Tuning a nanobody against a ketosteroid isomerase homolog

A tryptophan on a helix marks the site studied here, on a ketosteroid isomerase homolog from Actinomycetes. Around it lie hydrophobic side chains, several acidic ones and a Thr-Thr-Pro loop. All structures and binding outcomes below were predicted by computation, and none was measured.

Target sequence: MTPQQAADRLLAAFAAHDTAGYFACFAGDATFLFHTTPGLLRSRSDYEQLWYGWESDGFRVLSCTSSDQDMRVYGDTAIFTHSVRTIVFSDGAEQTLTERETIVFRHDGDQWLAVHEHLSGDPS

Starting nanobody: QVQLQESGGGLVQAGGSLRLSCATSTRLFEYYAMAWFRQAPGKEREFVAVLHPPDDRTDYANSVKNRFTISRDNAKNTVYLQMNSLKPEDTAVYYCAAGLGYYNTFLENGFRNWGQGTQVTVSS

The predicted pose of the binder on its target:
Amino acid sequence: MTPQQAADRLLAAFAAHDTAGYFACFAGDATFLFHTTPGLLRSRSDYEQLWYGWESDGFRVLSCTSSDQDMRVYGDTAIFTHSVRTIVFSDGAEQTLTERETIVFRHDGDQWLAVHEHLSGDPS
Amino acid sequence: QVQLQESGGGLVQAGGSLRLSCATSTRLFEYYAMAWFRQAPGKEREFVAVLHPPDDRTDYANSVKNRFTISRDNAKNTVYLQMNSLKPEDTAVYYCAAGLGYYNTFLENGFRNWGQGTQVTVSS
Repeated sequence: MTPQQAADRLLAAFAAHDTAGYFACFAGDATFLFHTTPGLLRSRSDYEQLWYGWESDGFRVLSCTSSDQDMRVYGDTAIFTHSVRTIVFSDGAEQTLTERETIVFRHDGDQWLAVHEHLSGDPS
Repeated sequence: QVQLQESGGGLVQAGGSLRLSCATSTRLFEYYAMAWFRQAPGKEREFVAVLHPPDDRTDYANSVKNRFTISRDNAKNTVYLQMNSLKPEDTAVYYCAAGLGYYNTFLENGFRNWGQGTQVTVSS
């Protein structure tokens, strides 16, 4: 598996709202910093619980389009950056989000797992 | 799924103060938007105040602005409503509400978790 294949797998699972497939892309000790949540989420489990909470309130990912991708490999670490346009159903309505995202992957046996995700809003 | 318990209601003279508390049962407390609503007899439930993540932004109904303050203590999983300069028109059952959404909303429909309410009675 290449780092690009790991990124493609993660994005496809997210875009399809494949919860099990999406979270399988992360290491258990992954951390998350989202502009829509306070502070740092300190594990995959913490993010999973938040995600299930969102789902119980009707959250769904309807589409996700990635652009301006850049992948840089530094030994056993890879840094992926891209712009995303995401359509979600949340809070009773469809909402369009334009964001920039960094995902850090770590080489782990025969695969690359995400260990950090930073999601920020579009500056414009 | 979040249990909410209000306290601090009671009888108070006009011009007085009360502090309402709402304890929650979730370890995801800081990720919730927390709000107070109120309902006077024969009236529709109306918005009072909201505090939402990630930056604890606040908003208030015009009728309570500058008299009421919403705040939270994440260590105690508790949200507060400080009510000053109380008027007979503030007499109502006060409800704590919590919403967990991917995108912040202040609409009543976005709050799926509600407490049982606490009575506030302001006498002349």

Numbering is sequential along each chain, with no antibody scheme. At the start, the binder's CDR3 set Leu100 and Tyr102 against target Trp54, while binder Tyr31 in CDR1 and Pro54 in CDR2 rested on the target loop around Pro38. Each mutant was compared with its parent, the best design up to that point.

The CDR3 mutant Y102P/F106K outperformed the start in silico and became the parent. Binder Pro102 kept the tyrosine's contacts with target Trp54 and Phe59 but gave up Val88 and Leu97. Beside it, binder Tyr103 gained packing against target Thr36 and a backbone hydrogen bond to Gln95. Proline may have stiffened the loop in a useful shape, although the swap at 106, where neither residue made steady contact, could also have contributed.

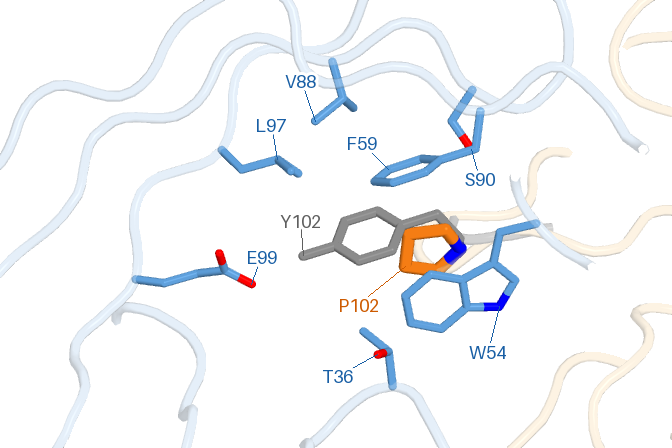
Y102P near target Trp54 and Phe59, with the old side chain gray, the new one orange and target residues blue. Dashes in these pictures mark polar contacts in a single prediction; some don't hold up in repeat predictions, and the text doesn't count them.

L28H/G101S was computed to be unfavorable. In CDR1, His28 lost the leucine's faint touch on target Gln49. Binder Ser101 formed a hydrogen bond to target Asp91, which glycine had only grazed, but binder Asn104 stopped packing there. The serine may simply have displaced a neighbor.

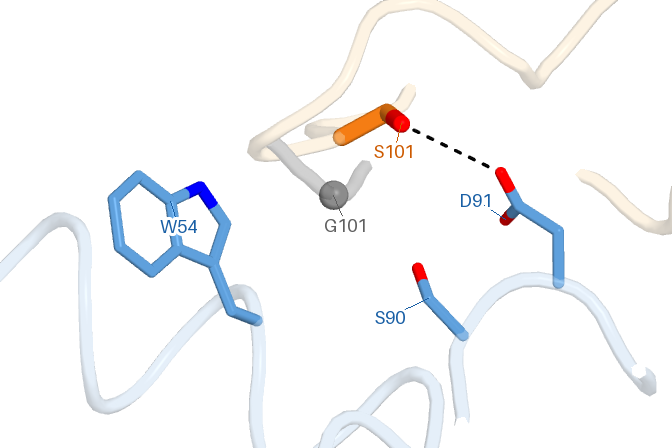
G101S with target Trp54, Ser90 and Asp91.

L100V/T105N underperformed the parent in silico. The shorter binder Val100 still met target Gly53 and Trp54 and kept its backbone hydrogen bond to Asp57, but no longer packed against that aspartate. Binder positions 104 and 105 both loosened from target Asp91, so CDR3 apparently fitted less closely on both sides.

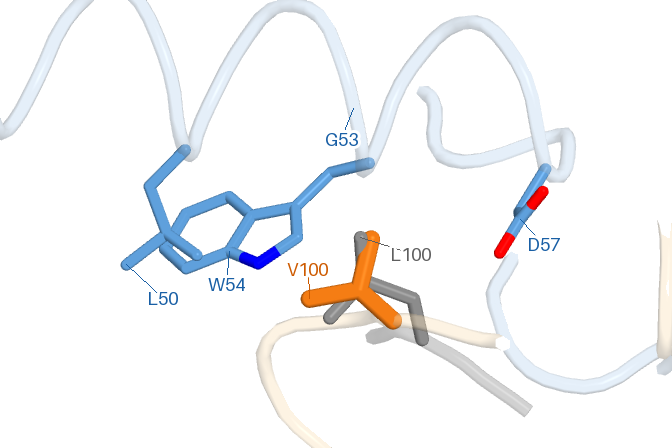
L100V with target Leu50, Gly53, Trp54 and Asp57.

P54S/P102Y/R112H was computed to be strongly unfavorable, and the mutant could not be placed reliably on the target. In the parent, these positions covered target Thr36 to Pro38, the Trp54 and Phe59 pair, and Asp57, respectively. The start had accommodated binder Tyr102, so tyrosine alone seemed an incomplete explanation.

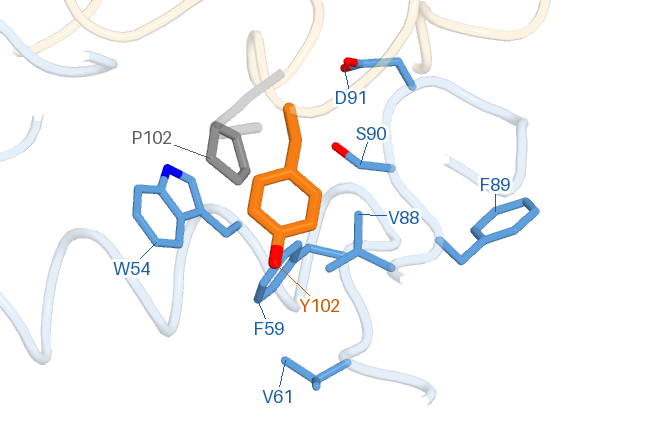
P102Y laid onto the parent's pose, near target Trp54 and Phe59.

The single CDR2 swap P53L underperformed by a wide margin in silico, leaving no dependable binding geometry. Binder Pro53 had only brushed target Thr36 and Pro38, too little to explain the loss. Its ring may have shaped the turn that presents binder Pro54.

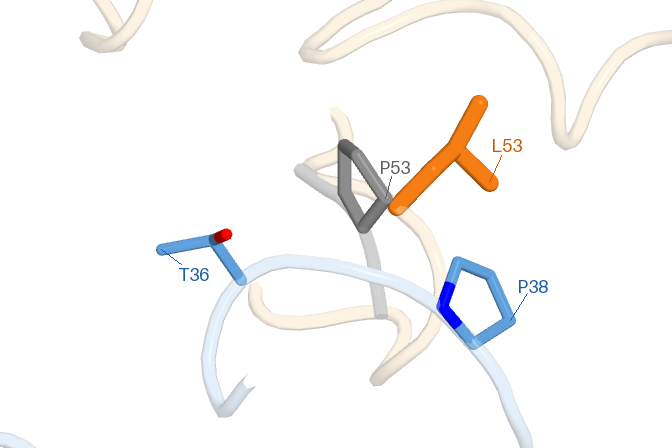
P53L laid onto the parent's pose, beside target Thr36 and Pro38.

For Y31F/P53N/P54L, the computed effect was unfavorable. Binder Phe31 preserved the tyrosine's packing on target Thr37, Pro38, Leu41 and Leu50. In CDR2, Asn53 merely skimmed target Pro38, and Leu54 lost its packing there. CDR1 gained contacts, but CDR3 lost backbone hydrogen bonds to target Asp57 and Gln95, suggesting that the whole nanobody had shifted.

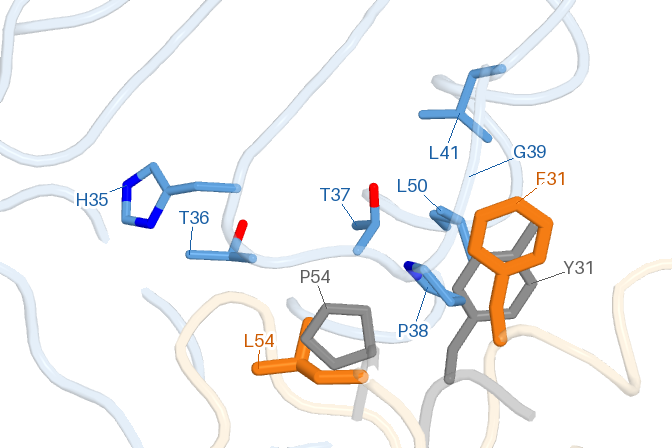
Y31F and P54L with target Thr36, Thr37, Pro38, Leu41 and Leu50.

G101N/P102D/Y103F greatly underperformed in silico, with no trustworthy placement. The swaps added bulk at a CDR3 glycine, put a charge where binder Pro102 had met aromatic rings, and removed the hydroxyl of binder Tyr103, a residue hydrogen-bonded to target Glu99. Any of these could have been costly.

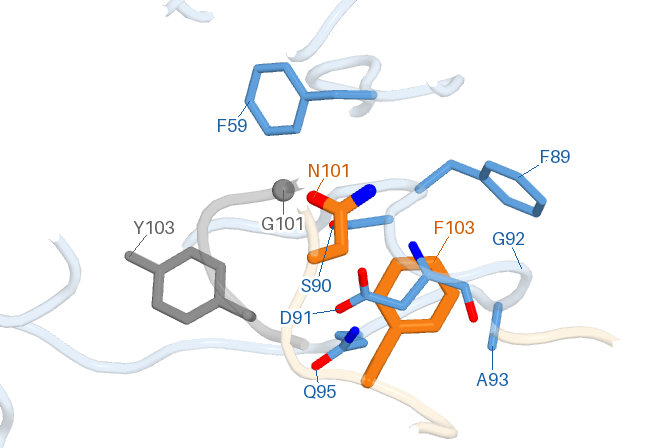
Y103F and G101N laid onto the parent's pose, near target Phe59, Ser90, Asp91 and Gln95.

Y31N/Y103D/N104Y was also computed to be very unfavorable, and its position on the target was uncertain. Small polar residues replaced binder Tyr31 and Tyr103, probably sacrificing their broad packing, and the new aspartate may have repelled target Glu99. Binder Asn104, which had held target Asp91, gave way to a much bulkier ring.

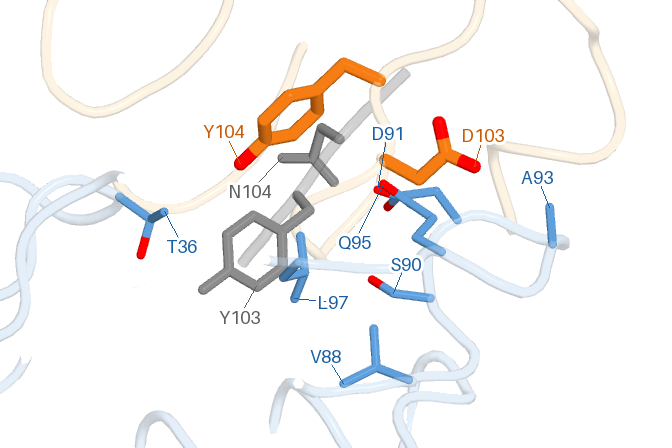
Y103D and N104Y laid onto the parent's pose, near target Val88, Asp91 and Leu97.

With P53S/P102L, the nanobody underperformed badly in silico and yielded no credible complex. Binder Pro53 had lain at the edge of the target's Pro38 loop, and binder Pro102 against Trp54 and Phe59. Leucine would seem chemically suited to those aromatics, so its bulk, or lost rigidity in either CDR, was the likelier problem.

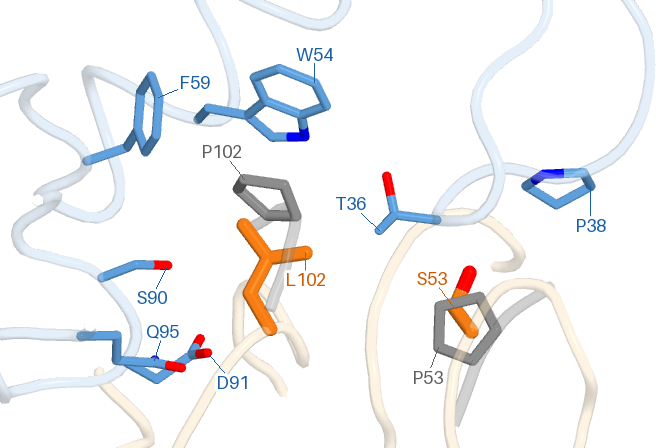
P102L and P53S laid onto the parent's pose, with target Thr36, Pro38, Trp54 and Phe59.

P102H/Y103R/N109Q was computed to be far less favorable than the parent, and its contacts could not be assigned with confidence. Polar side chains replaced binder Pro102 and Tyr103, which had covered the hydrophobic target residues Trp54, Phe59, Val88 and Leu97. Lengthening binder Asn109 may also have disturbed its hydrogen bond to the backbone of target Gly92.

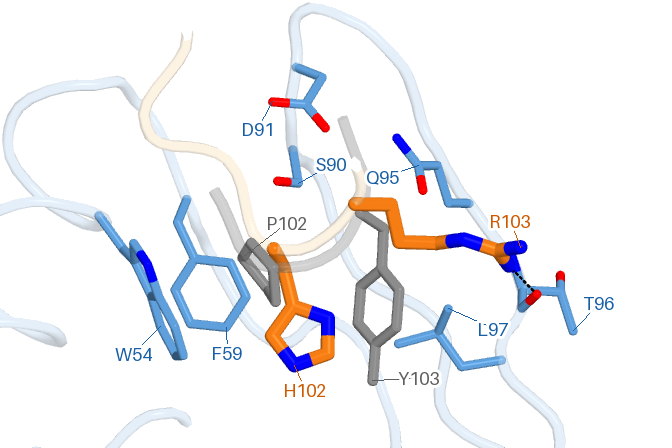
Y103R and P102H with target Trp54, Phe59, Gln95 and Leu97.

E30R/G99R/N104S outperformed the parent in silico, and all three swaps were carried forward. Where binder Glu30 had grazed target Pro38, arginine packed against it and hydrogen-bonded to its backbone. Binder Arg99 formed a salt bridge to target Asp91 that glycine could not offer, and binder Ser104, like the asparagine, hydrogen-bonded to that residue. Added positive charge plausibly suited this acidic site, though no swap was tested alone.

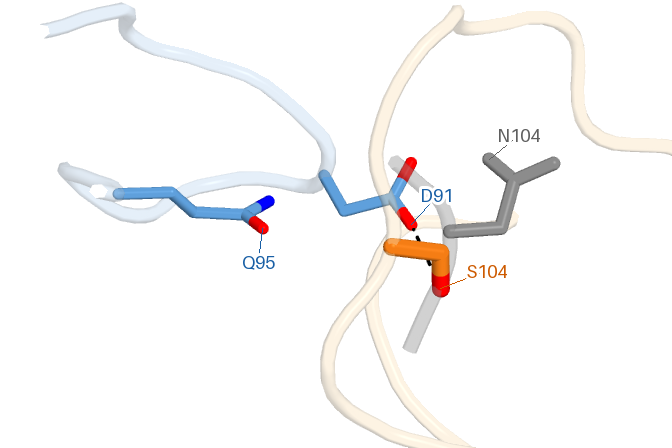
N104S with target Asp91 and Gln95.

R27H/P54A/R112K underperformed the new parent heavily in silico. Binder Lys112 preserved the arginine's contacts with target Asp57, and position 27 went from no steady contact to a light touch on target Gln49. The clearest loss was at binder Ala54, which scarcely reached the target loop that proline had covered, although binder Leu28 also left target Leu50.

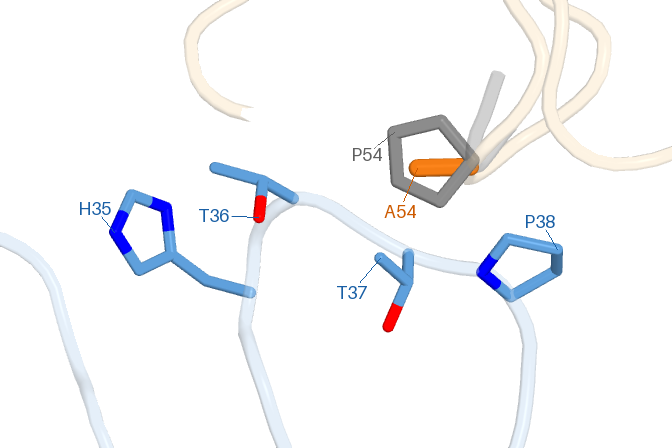
P54A with target His35, Thr36, Thr37 and Pro38.

The pair R30L/Y103W was computed to be highly unfavorable. Binder Leu30 still packed on target Pro38, but its side chain could not hydrogen-bond to the backbone. Binder Trp103 added packing against target Phe59 and Val88 and kept a hydrogen bond to Glu99, yet lost a backbone bond to Ser90. More hydrophobic contact apparently did not repay the lost polar bonds.

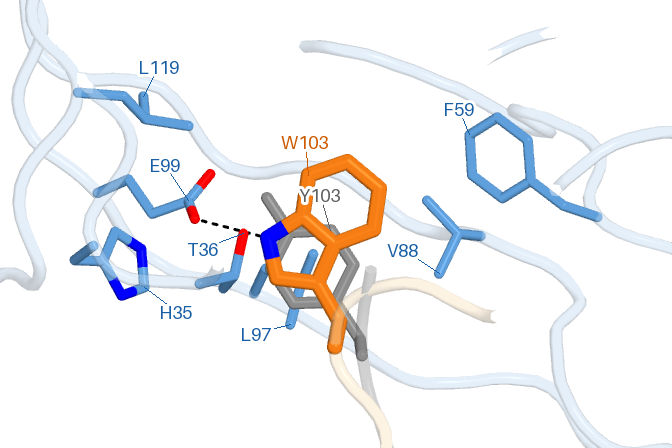
Y103W with target Thr36, Phe59, Val88, Leu97 and Glu99.

R27H/R30E/S104P underperformed in silico. Binder His27 gained a hydrogen bond to target Gln49, but binder Glu30 lost the one to Pro38, and binder Pro104 the one to Asp91. Neither a glutamate carboxylate nor proline can donate such a bond, which may explain the result.

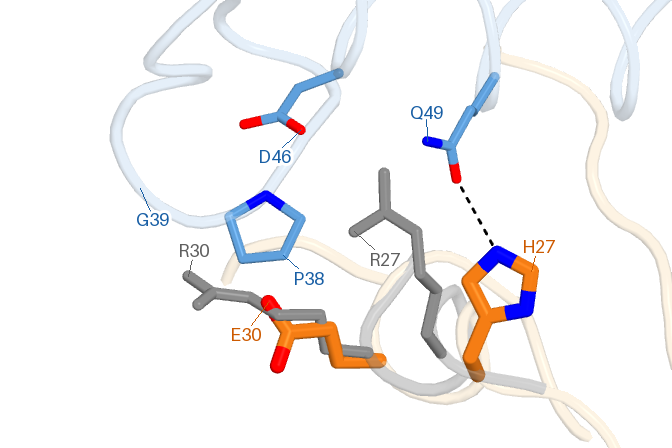
R30E and R27H with target Pro38, Gly39, Asp46 and Gln49.

The single CDR3 swap R99K was computed to be favorable, and this mutant became the parent. Lysine kept the salt bridge to target Asp91 without the arginine's packing, while binder Lys106 gained a backbone hydrogen bond to the same aspartate. The slimmer cation may have let the loop settle around it.

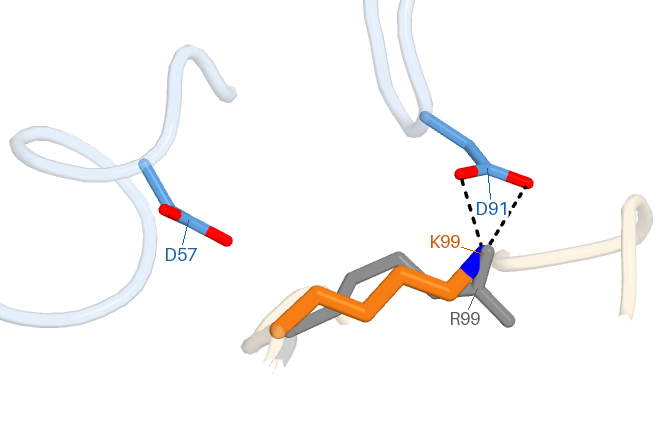
R99K with target Asp57 and Asp91.

P102A/T105N/N109I underperformed that parent in silico. Binder Ala102 still met target Trp54 and Phe59, and position 109 remained peripheral. However, binder Asn105 traded the threonine's backbone hydrogen bond to target Asp91 for packing on Gln95, and binder Tyr103 let go of target Glu99. CDR3 seemed to have slipped from its polar anchors.

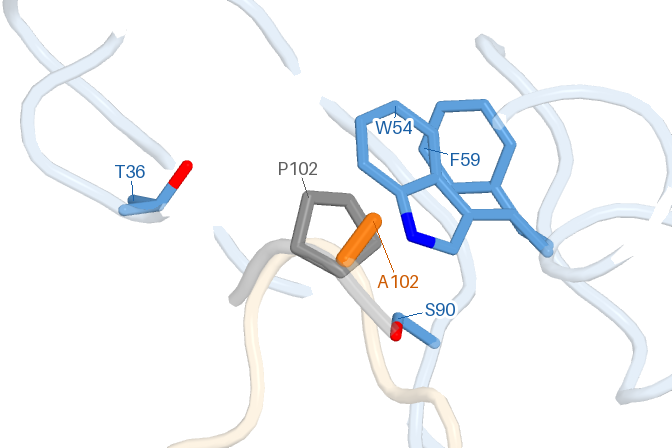
P102A with target Trp54, Phe59 and Ser90.

On its own, P102T was computed to be severely unfavorable. Threonine left target Trp54 and Phe59 to hydrogen-bond with Ser90 and pack on Asp91. Binder Tyr103 moved onto the vacated aromatics, and binder Leu100 lost its hold on target Asp57. This rearrangement suggested that proline had both covered the aromatic patch and kept its neighbors in register.

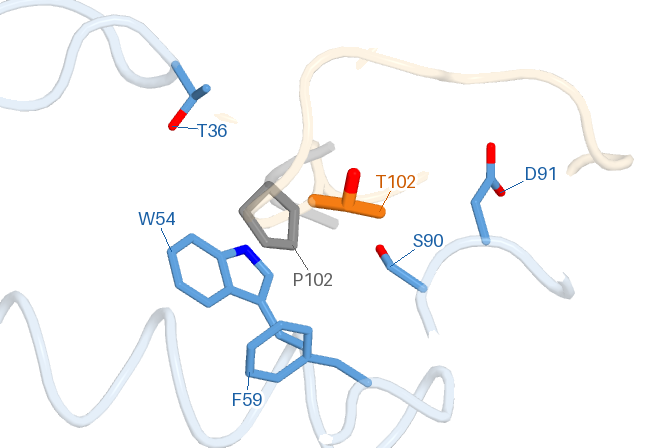
P102T with target Trp54, Phe59, Ser90 and Asp91.

The best design overall was the R99K mutant, which differed from the start by E30R/G99K/Y102P/N104S/F106K. It far outperformed the start in silico, and its interface was predicted with moderate confidence.

Final nanobody: QVQLQESGGGLVQAGGSLRLSCATSTRLFRYYAMAWFRQAPGKEREFVAVLHPPDDRTDYANSVKNRFTISRDNAKNTVYLQMNSLKPEDTAVYYCAAKLGPYSTKLENGFRNWGQGTQVTVSS

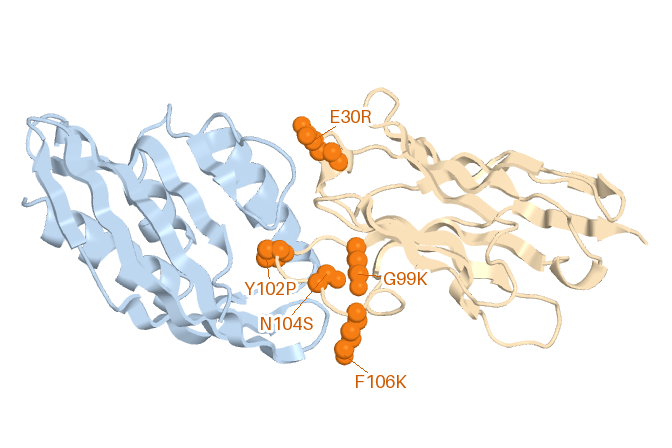
The final complex, with the target pale blue, the binder pale orange and side chains that differ from the start as orange spheres.

Against this target, the predictions favored a CDR3 with a hydrophobic center and polar edges. Binder Leu100 lay along the target's Trp54 helix, binder Pro102 covered Trp54 and Phe59, and binder Tyr103 packed on Val88 and Leu97 while hydrogen-bonding to Glu99. The target's aspartates were best met by cations and hydrogen-bond donors: binder Arg112 at Asp57, and binder Lys99, Ser104 and the backbone of 105 and 106 at Asp91. At the target's Pro38 loop, the preferred binder had Arg30, an aromatic ring at 31, and prolines at 53 and 54.

The predictions argued most directly against binder Leu53 and Thr102, each tested alone. Combined swaps also cautioned against replacing binder Pro54 or Tyr103, shortening Leu100, or giving up hydrogen bonds for extra hydrophobic bulk.